The target is bacterial translation initiation factor IF-3.

Target sequence: MIRIPRVMVVDEDGEQLGILDTTEALAIAEEKGLDLVEVAPAARPPVCKIMDYGKFKYEQAKKAKKAKQASHTVKVKTIQFRPKTDDHDYDFKKKHIVTFLQAGNKVKIVMRFRGREISHVDLALEFLRHLVVEIQEYGAPESEPQREGRLITFVVAPKRTVQPG

Starting binder sequence: NNEEEKERLALALFFAEVMIEIYQHQLKELAKQLAEAQRELKKLPPGSPEAREIEEIIEELEEQLEEVTEKLQEMQEREAILEEEARALQ

Predicted structure:
Amino acid sequence: MIRIPRVMVVDEDGEQLGILDTTEALAIAEEKGLDLVEVAPAARPPVCKIMDYGKFKYEQAKKAKKAKQASHTVKVKTIQFRPKTDDHDYDFKKKHIVTFLQAGNKVKIVMRFRGREISHVDLALEFLRHLVVEIQEYGAPESEPQREGRLITFVVAPKRTVQPG
Amino acid sequence: NNEEEKERLALALFFAEVMIEIYQHQLKELAKQLAEAQRELKKLPPGSPEAREIEEIIEELEEQLEEVTEKLQEMQEREAILEEEARALQ
């Protein structure tokens, strides 16, 4: 939320209300049944607009829905991890997973075990849980992970694709 | 084969637990979107083209809420069964 003590406020109709304490601006928005939204945080003072944030979010979702209606052939991209994947490699691969999901593709996650790593499946699952929770805005697992020799695999499907059936 | 069954249960529990968390998050987001759409509808003349469009969106959101609620309940029931089975192998 906004923590700055004073902000430049613009009302729903675009009228400048001037520089107000943030608490005063919040009260005005509440009285109107609207929200105080920070639209220019880098400005001095920061600029906030009184608006219906629900309407804004709904219009954003509606616009996104129309943009996604275009036909797209779904592909399955594969990303492999090790239990000892370092933070840099993890971030790099997570970024690619998100990019693939945003493009409407499925992502097959493969956890590969070597040597004694296979005896610590629970630790690998904690790693994969962290990954899935971090990417949940973009997709979700389709099914239970499967054990395939020294691999544990599952597929993440994109969230924002409208899917028949 | 006790160790194979323990692993199978761990994989199934991973999926159930993660999906419960995802469904709970989806319910929160859908509820917010529904409340916002309902507020928008109140501002429009009844029967206007804009109001009808929002009513369709509300119906879609309500259907999604019902679907996710059912999935959450099913997954919670599955998690409980899996946890009991896992305890029995201890």
């Amino acid at each position: 939320m906004i923590r700055i003590p004073r902000v430049m406020v613009v009302d729903e109709d675009g009228e400048q209300l001037g520089i107000l304490d943030t608490t005063e601006a919040l009260a005005i928005a509440e009285e109107k049944g609207l929200d105080l939204v920070e639209v220019a945080p880098a400005a001095r003072p920061p600029v906030c607009k009184i608006m219906d944030y629900g309407k804004f979010k709904y219009e954003q979702a509606k616009k996104a829905k129309k943009a996604k209606q275009a036909s797209h052939t779904v592909k399955v991209k594969t990303i492999q991890f090790r239990p000892k994947t370092d933070d840099h490699d993890y971030d790099f691969k997570k970024k690619h997973i998100v990019t693939f999901l945003q493009a409407g593709n499925k992502v097959k996650i493969v956890m590969r075990f070597r040597g004694r790593e296979i005896s610590h499946v629970d630790l690998a699952l904690e790693f994969l849980r962290h990954l899935v929770v971090e990417i949940q805005e973009y997709g979700a697992p389709e099914s239970e992970p499967q054990r395939e020799g020294r691999l544990i695999t599952f597929v993440v499907a994109p969230k924002r694709t409208v899917q028949p059936g | 084969n006790n160790e194979e069954e323990k692993e199978r249960l761990a994989l199934a529990l991973f999926f159930a637990e993660v999906m419960i968390e995802i469904y709970q998050h989806q319910l929160k987001e859908l509820a917010k979107q529904l409340a916002e759409a309902q507020r928008e509808l109140k501002k429009l003349p009844p029967g206007s083209p804009e109001a009808r469009e929002i009513e369709e969106i509300i119906e879609e959101l309500e259907e999604q809420l019902e679907e996710v609620t059912e999935k959450l309940q099913e997954m919670q029931e599955r998690e409980a069964i899996l946890e009991e089975e896992a305890r029995a192998l201890q």

Every structure here is a computed model of the binder with its target, and every binding outcome is a prediction from those models, not a measurement.

## Step 1: position 25

Substituting H to F at position 25, in the binder's first helix, strengthens the modelled interaction. H25 lies against target Q136 and E137 and hydrogen-bonds to E137. F25 gives up that bond but covers the same residues, and the binder settles a little differently. A nonpolar ring may suit this surface better than a polar one. F25 is carried forward.

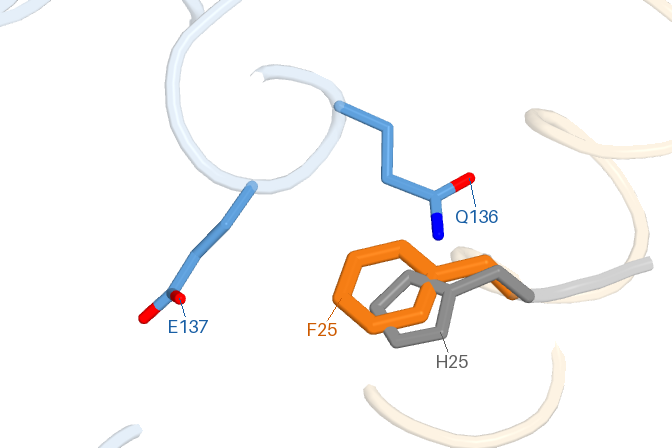
H to F at position 25, with the old side chain in gray, the new one in orange and target Q136 and E137 in blue. Dashes in these pictures mark polar contacts in a single prediction; the description keeps to bonds found in a majority of the models.

## Step 2: positions 36 and 71

E to Q at position 36 with K to R at position 71 leaves predicted binding about the same. One sits in each binder helix, and neither holds a lasting contact with the target before or after. The pair is not kept.

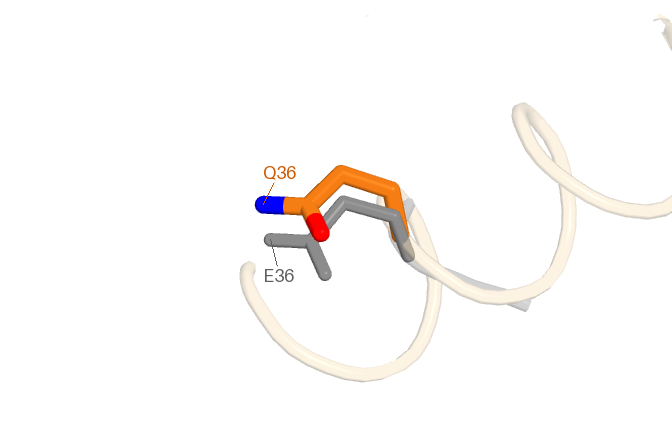
E to Q at position 36, with the old binder overlaid on the new pose and no target residue near enough to draw.

## Step 3: positions 12 and 29

With A to E at position 12 and E to M at position 29, the design ranks lower. Binder A12 only grazes target E144, whereas E12 presses a negative charge against that acidic residue. M29 gains a contact with target Y53. Charge repulsion is a plausible cause, though the two effects cannot be separated. Both substitutions are dropped.

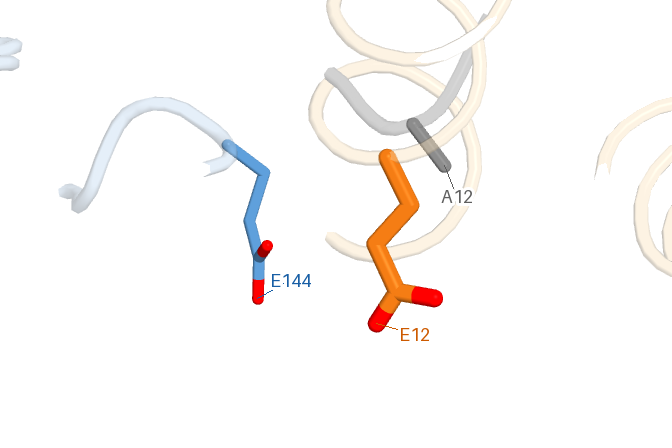
A to E at position 12, beside target E144.

## Step 4: position 29

E to Q at position 29 is predicted to be harmless, but no help. Neither side chain engages the target consistently, so removing the charge seems to matter little. The binder keeps E29.

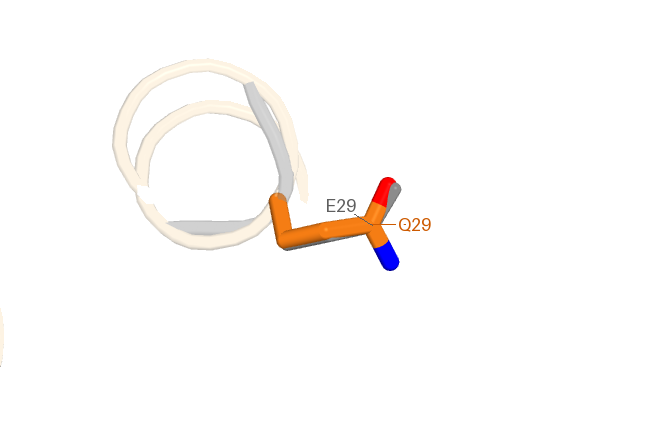
E to Q at position 29, with the old binder overlaid on the new pose and no target residue in range.

## Step 5: positions 14 and 15

Combining F to L at position 14 with F to Y at position 15 is expected to give a far weaker binder. Binder F14 nestles among target L125, L128, R129, P145 and F154, while the smaller L14 reaches only L125 and R129. Y15 stays on the target's P141 to E144 stretch, trading E142 for P145. The binder moves, and its M19 loses target A140.

An underfilled hydrophobic pocket at position 14 could explain the loss, but the added hydroxyl at 15 may also contribute. Both phenylalanines stay.

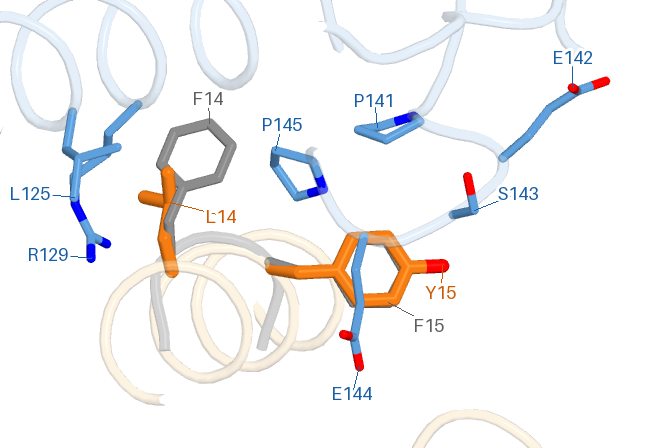
F to L at position 14 and F to Y at position 15, with target L125, R129 and P141 through P145.

## Step 6: position 71

Predicted binding is essentially unchanged by K to M at position 71. Neither the charged nor the nonpolar side chain finds a stable partner on the target from this part of the second helix. K71 remains.

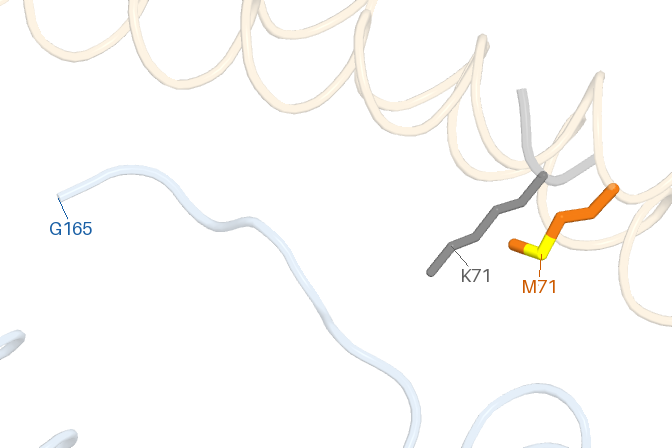
K to M at position 71, near target G165.

## Step 7: position 17

E to R at position 17 ranks level with the best design so far. Binder E17 forms a salt bridge with target R129, and R17 has no persistent contact in its place. Binder E21 also slips off target V133. The bridge appears dispensable, perhaps because E21 pairs with R129 too. The substitution is set aside.

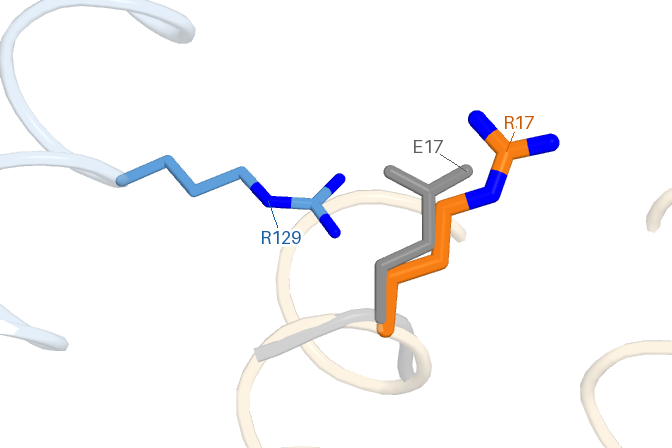
E to R at position 17, near target R129.

## Step 8: position 37

A to S at position 37 makes no real difference to the modelled interaction. The binder's placement changes, but this first-helix residue stays clear of the target with or without a hydroxyl. A37 is retained.

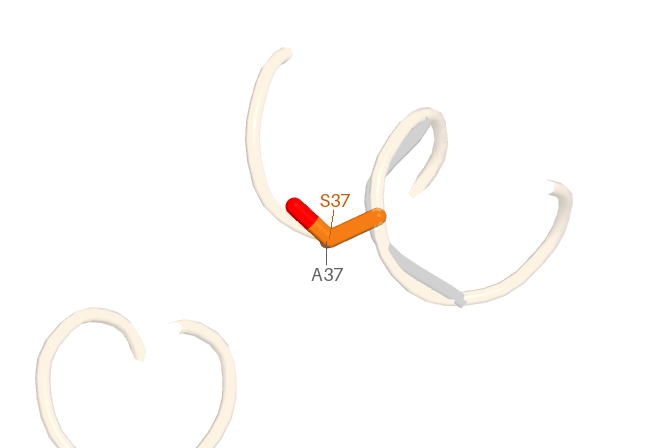
A to S at position 37, with the old binder overlaid on the new pose and no target residue close enough to show.

## Step 9: positions 54 and 64

Together, I to K at position 54 and Q to E at position 64 are predicted to be neutral. Both lie in the second helix, where neither original residue has a regular target contact in the best design so far. K54 gains none, and E64 only brushes target R160, apparently too lightly for the opposite charges to help. Neither is adopted.

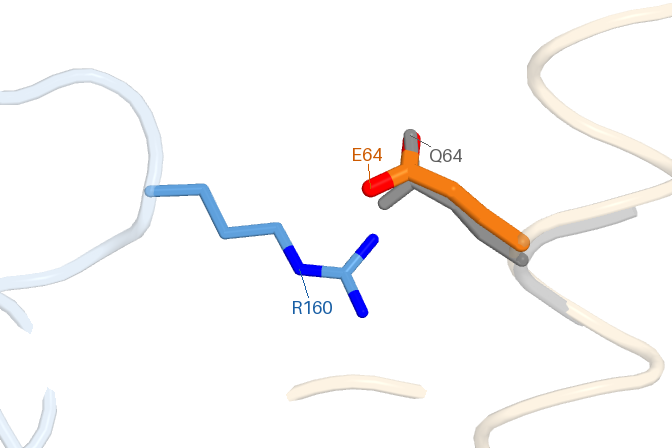
Q to E at position 64 near target R160, with the old binder overlaid on the new pose.

## Step 10: position 17

After E to A at position 17, the design ranks about where it did. The salt bridge to target R129 gives way to a faint touch from alanine. With both a reversed charge and a removed charge tolerated, this bridge seems to contribute little. E17 stays in place.

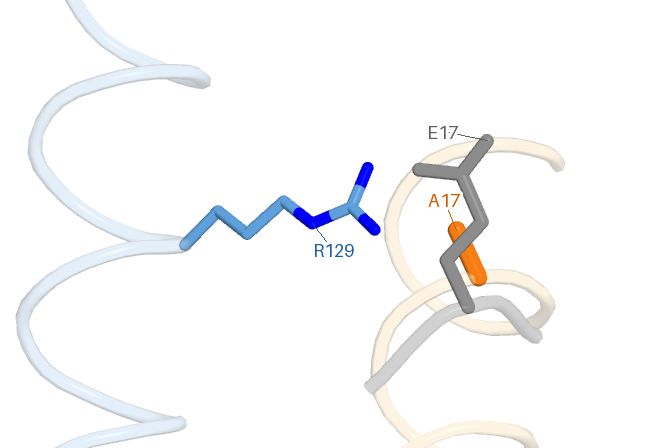
E to A at position 17, beside target R129.

## Step 11: position 25

F to M at position 25 is predicted to be harmful. Binder F25 covers target Q136 and E137, while M25 lies against V133 and Q136. As the binder repositions, its I22 loses target A140. Nonpolar character alone seems insufficient: considering histidine as well, the site appears to prefer a side chain that is both flat and hydrophobic. F25 is kept.

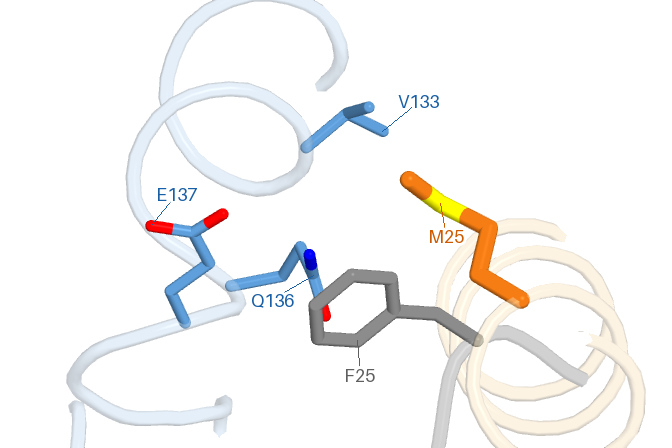
F to M at position 25, with target V133, Q136 and E137.

## Step 12: position 15

Predicted binding is far weaker with F to N at position 15. Binder F15 spreads across target P141, E142, S143 and E144, where a strand runs into a loop. With asparagine, the binder cannot be placed reliably, so no new contacts can be described. A small polar side chain probably cannot replace the ring's broad surface, which suggests that F15 is an anchor. It stays.

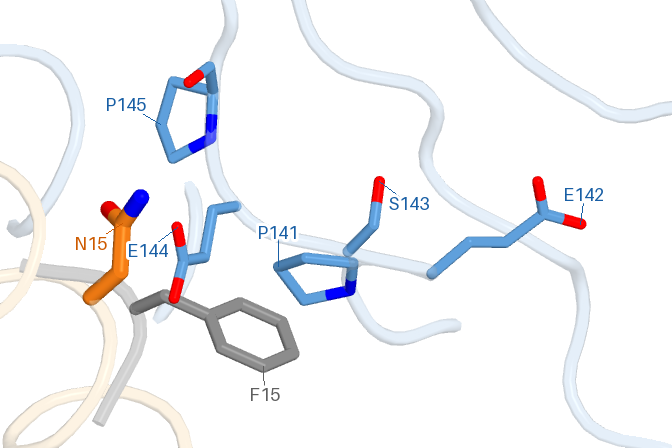
F to N at position 15, with the variant overlaid on the earlier design's pose beside target P141 through P145.

## Step 13: position 14

F to W at position 14 is expected to make a stronger binder. W14 preserves the phenylalanine's contacts with target L125, L128, R129, P145 and F154, extends to V132 and hydrogen-bonds to the backbone of L125. Binder M19 loses target A140 as the complex adjusts.

The larger ring probably fills the pocket more completely, while its NH offers a hydrogen-bond donor that phenylalanine and leucine lack. W14 joins F25 in the best design so far.

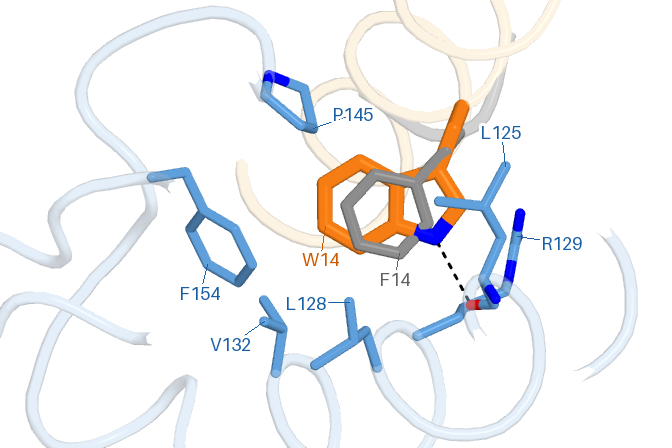
F to W at position 14, among target L125, L128, R129, V132, P145 and F154.

## Step 14: position 37

The ranking holds steady with A to G at position 37. Neither residue maintains contact with the target, and glycine's tendency to loosen a helix has no evident cost here. The substitution is not taken up.

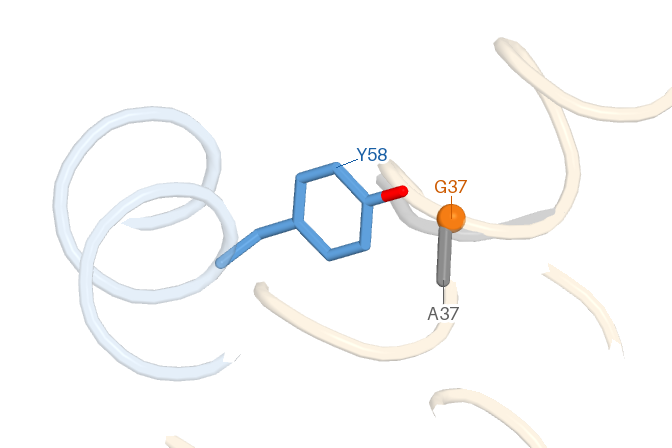
A to G at position 37, near target Y58.

## Step 15: positions 30 and 60

L to V at position 30, paired with E to L at position 60, leaves the modelled interaction about as strong as before. Position 30 remains outside the interface. Binder L60 reaches target V162, which E60 does not in the best design so far, but this hydrophobic contact brings the pair no net gain. Both are left behind.

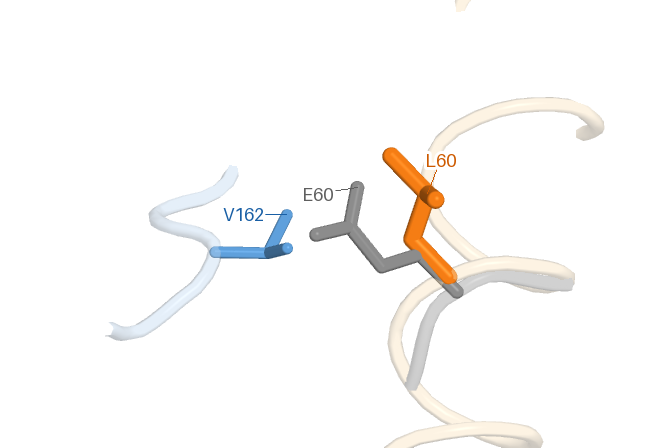
E to L at position 60 beside target V162, with the old binder overlaid on the new pose.

## Step 16: positions 21 and 53

A design with E to K at position 21 and E to R at position 53 ranks about the same. Binder E21 forms a salt bridge with target R129 and touches V133. K21 loses both and puts a positive charge near R129, and binder E17 loses its bridge too. Position 53 is unengaged either way. The contacts do not explain why this costs so little, though exposed salt bridges often add only modest stability. Both glutamates remain.

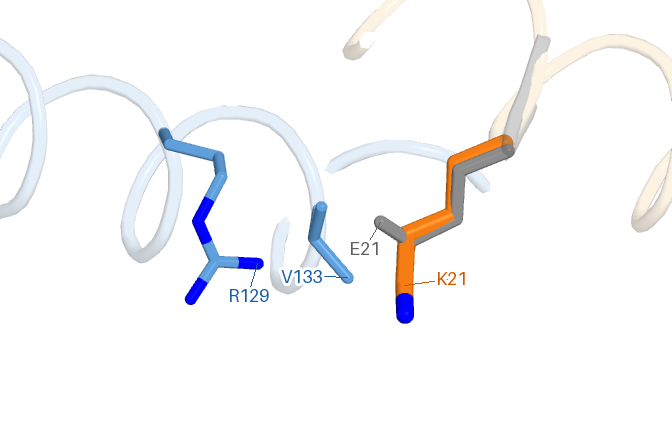
E to K at position 21 near target R129 and V133, with the old binder overlaid on the new pose.

## Step 17: positions 57 and 64

With I to Y at position 57 and Q to Y at position 64, predicted binding is stronger. Neither original residue holds onto the target. Now binder Y57 lies along target V162, Q163 and P164, and Y64 rests against R160, all in the loop that ends the target chain. In the altered arrangement, binder E53 also meets target Y58 and G165, and binder E56 forms a salt bridge with target K62.

Tyrosine's broad ring suits both proline and arginine, and the pair may give the second helix a foothold. Neither is tested alone, so they share the credit, and both are carried forward.

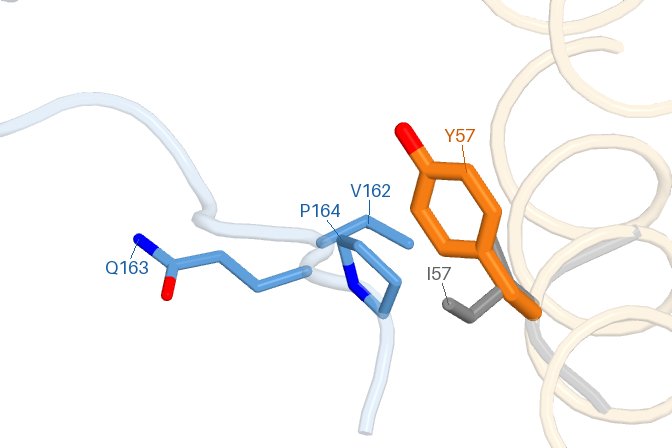
I to Y at position 57 against target V162, Q163 and P164, with the old binder overlaid on the new pose.

## Step 18: positions 7 and 22

E to Y at position 7 with I to L at position 22 weakens the modelled interaction. Binder Y7 still touches target R147 and adds V121, but cannot form E7's salt bridge to R147. L22 keeps target A140 and adds V132 and Q136.

Elsewhere, binder F15 gains target P145, binder E21 loses target V133, and binder E29 pairs with target K159 while approaching the like-charged E137. The lost bridge or the new repulsion may outweigh the added packing, but neither substitution can be singled out. Both are discarded.

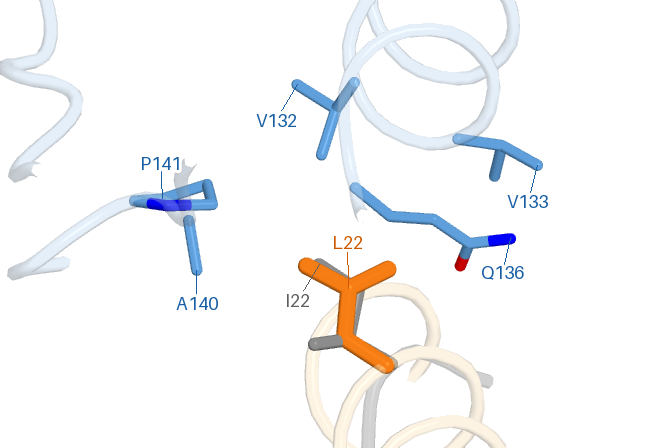
I to L at position 22, with target V132, V133, Q136, A140 and P141.

## The final design

The best design overall comes from step 17 and carries W14, F25, Y57 and Y64. It ranks far higher than the starting binder, and its interface is modelled with confidence.

Final binder sequence: NNEEEKERLALALWFAEVMIEIYQFQLKELAKQLAEAQRELKKLPPGSPEAREIEEYIEELEEYLEEVTEKLQEMQEREAILEEEARALQ

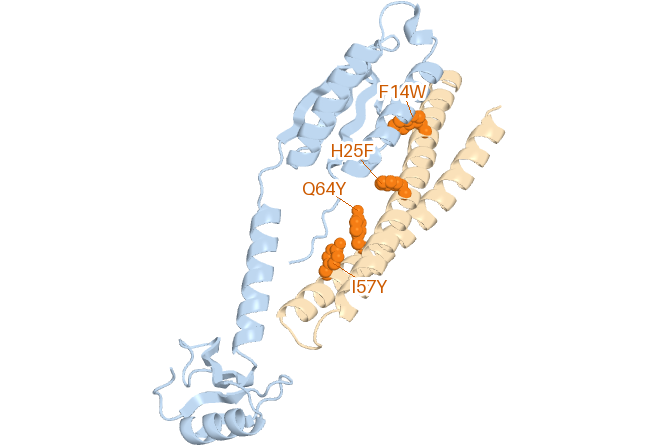
The whole final complex, with the target in pale blue, the binder in pale orange and side chains that differ from the start as orange spheres.

## What this target wants

The predictions favor aromatic anchors along the binder's first helix. Tryptophan at 14 fills the pocket between target L125, L128, V132, P145 and F154 and bonds to the backbone. Phenylalanine at 15 covers target P141 to E144, and phenylalanine at 25 covers Q136 and E137. Binder L11, V18, M19 and I22 supply the surrounding nonpolar contacts. On the second helix, the models favor tyrosines at 57 and 64 as a pair, facing target R160 to P164.

Charge pairs appear less decisive. The bridges from binder E17 and E21 to target R129 can be lost with little predicted cost, while binder E7's bridge to target R147 may be worth preserving. The substitutions tried at binder positions 30, 36, 37, 54 and 71, away from the final interface, bring no predicted gain.

The predictions argue against a small polar residue at binder position 15 and a flexible methionine in place of the ring at 25. More tentatively, since each is tested alongside another substitution, they disfavor shrinking the side chain at 14 and placing an acid at 12, next to target E144.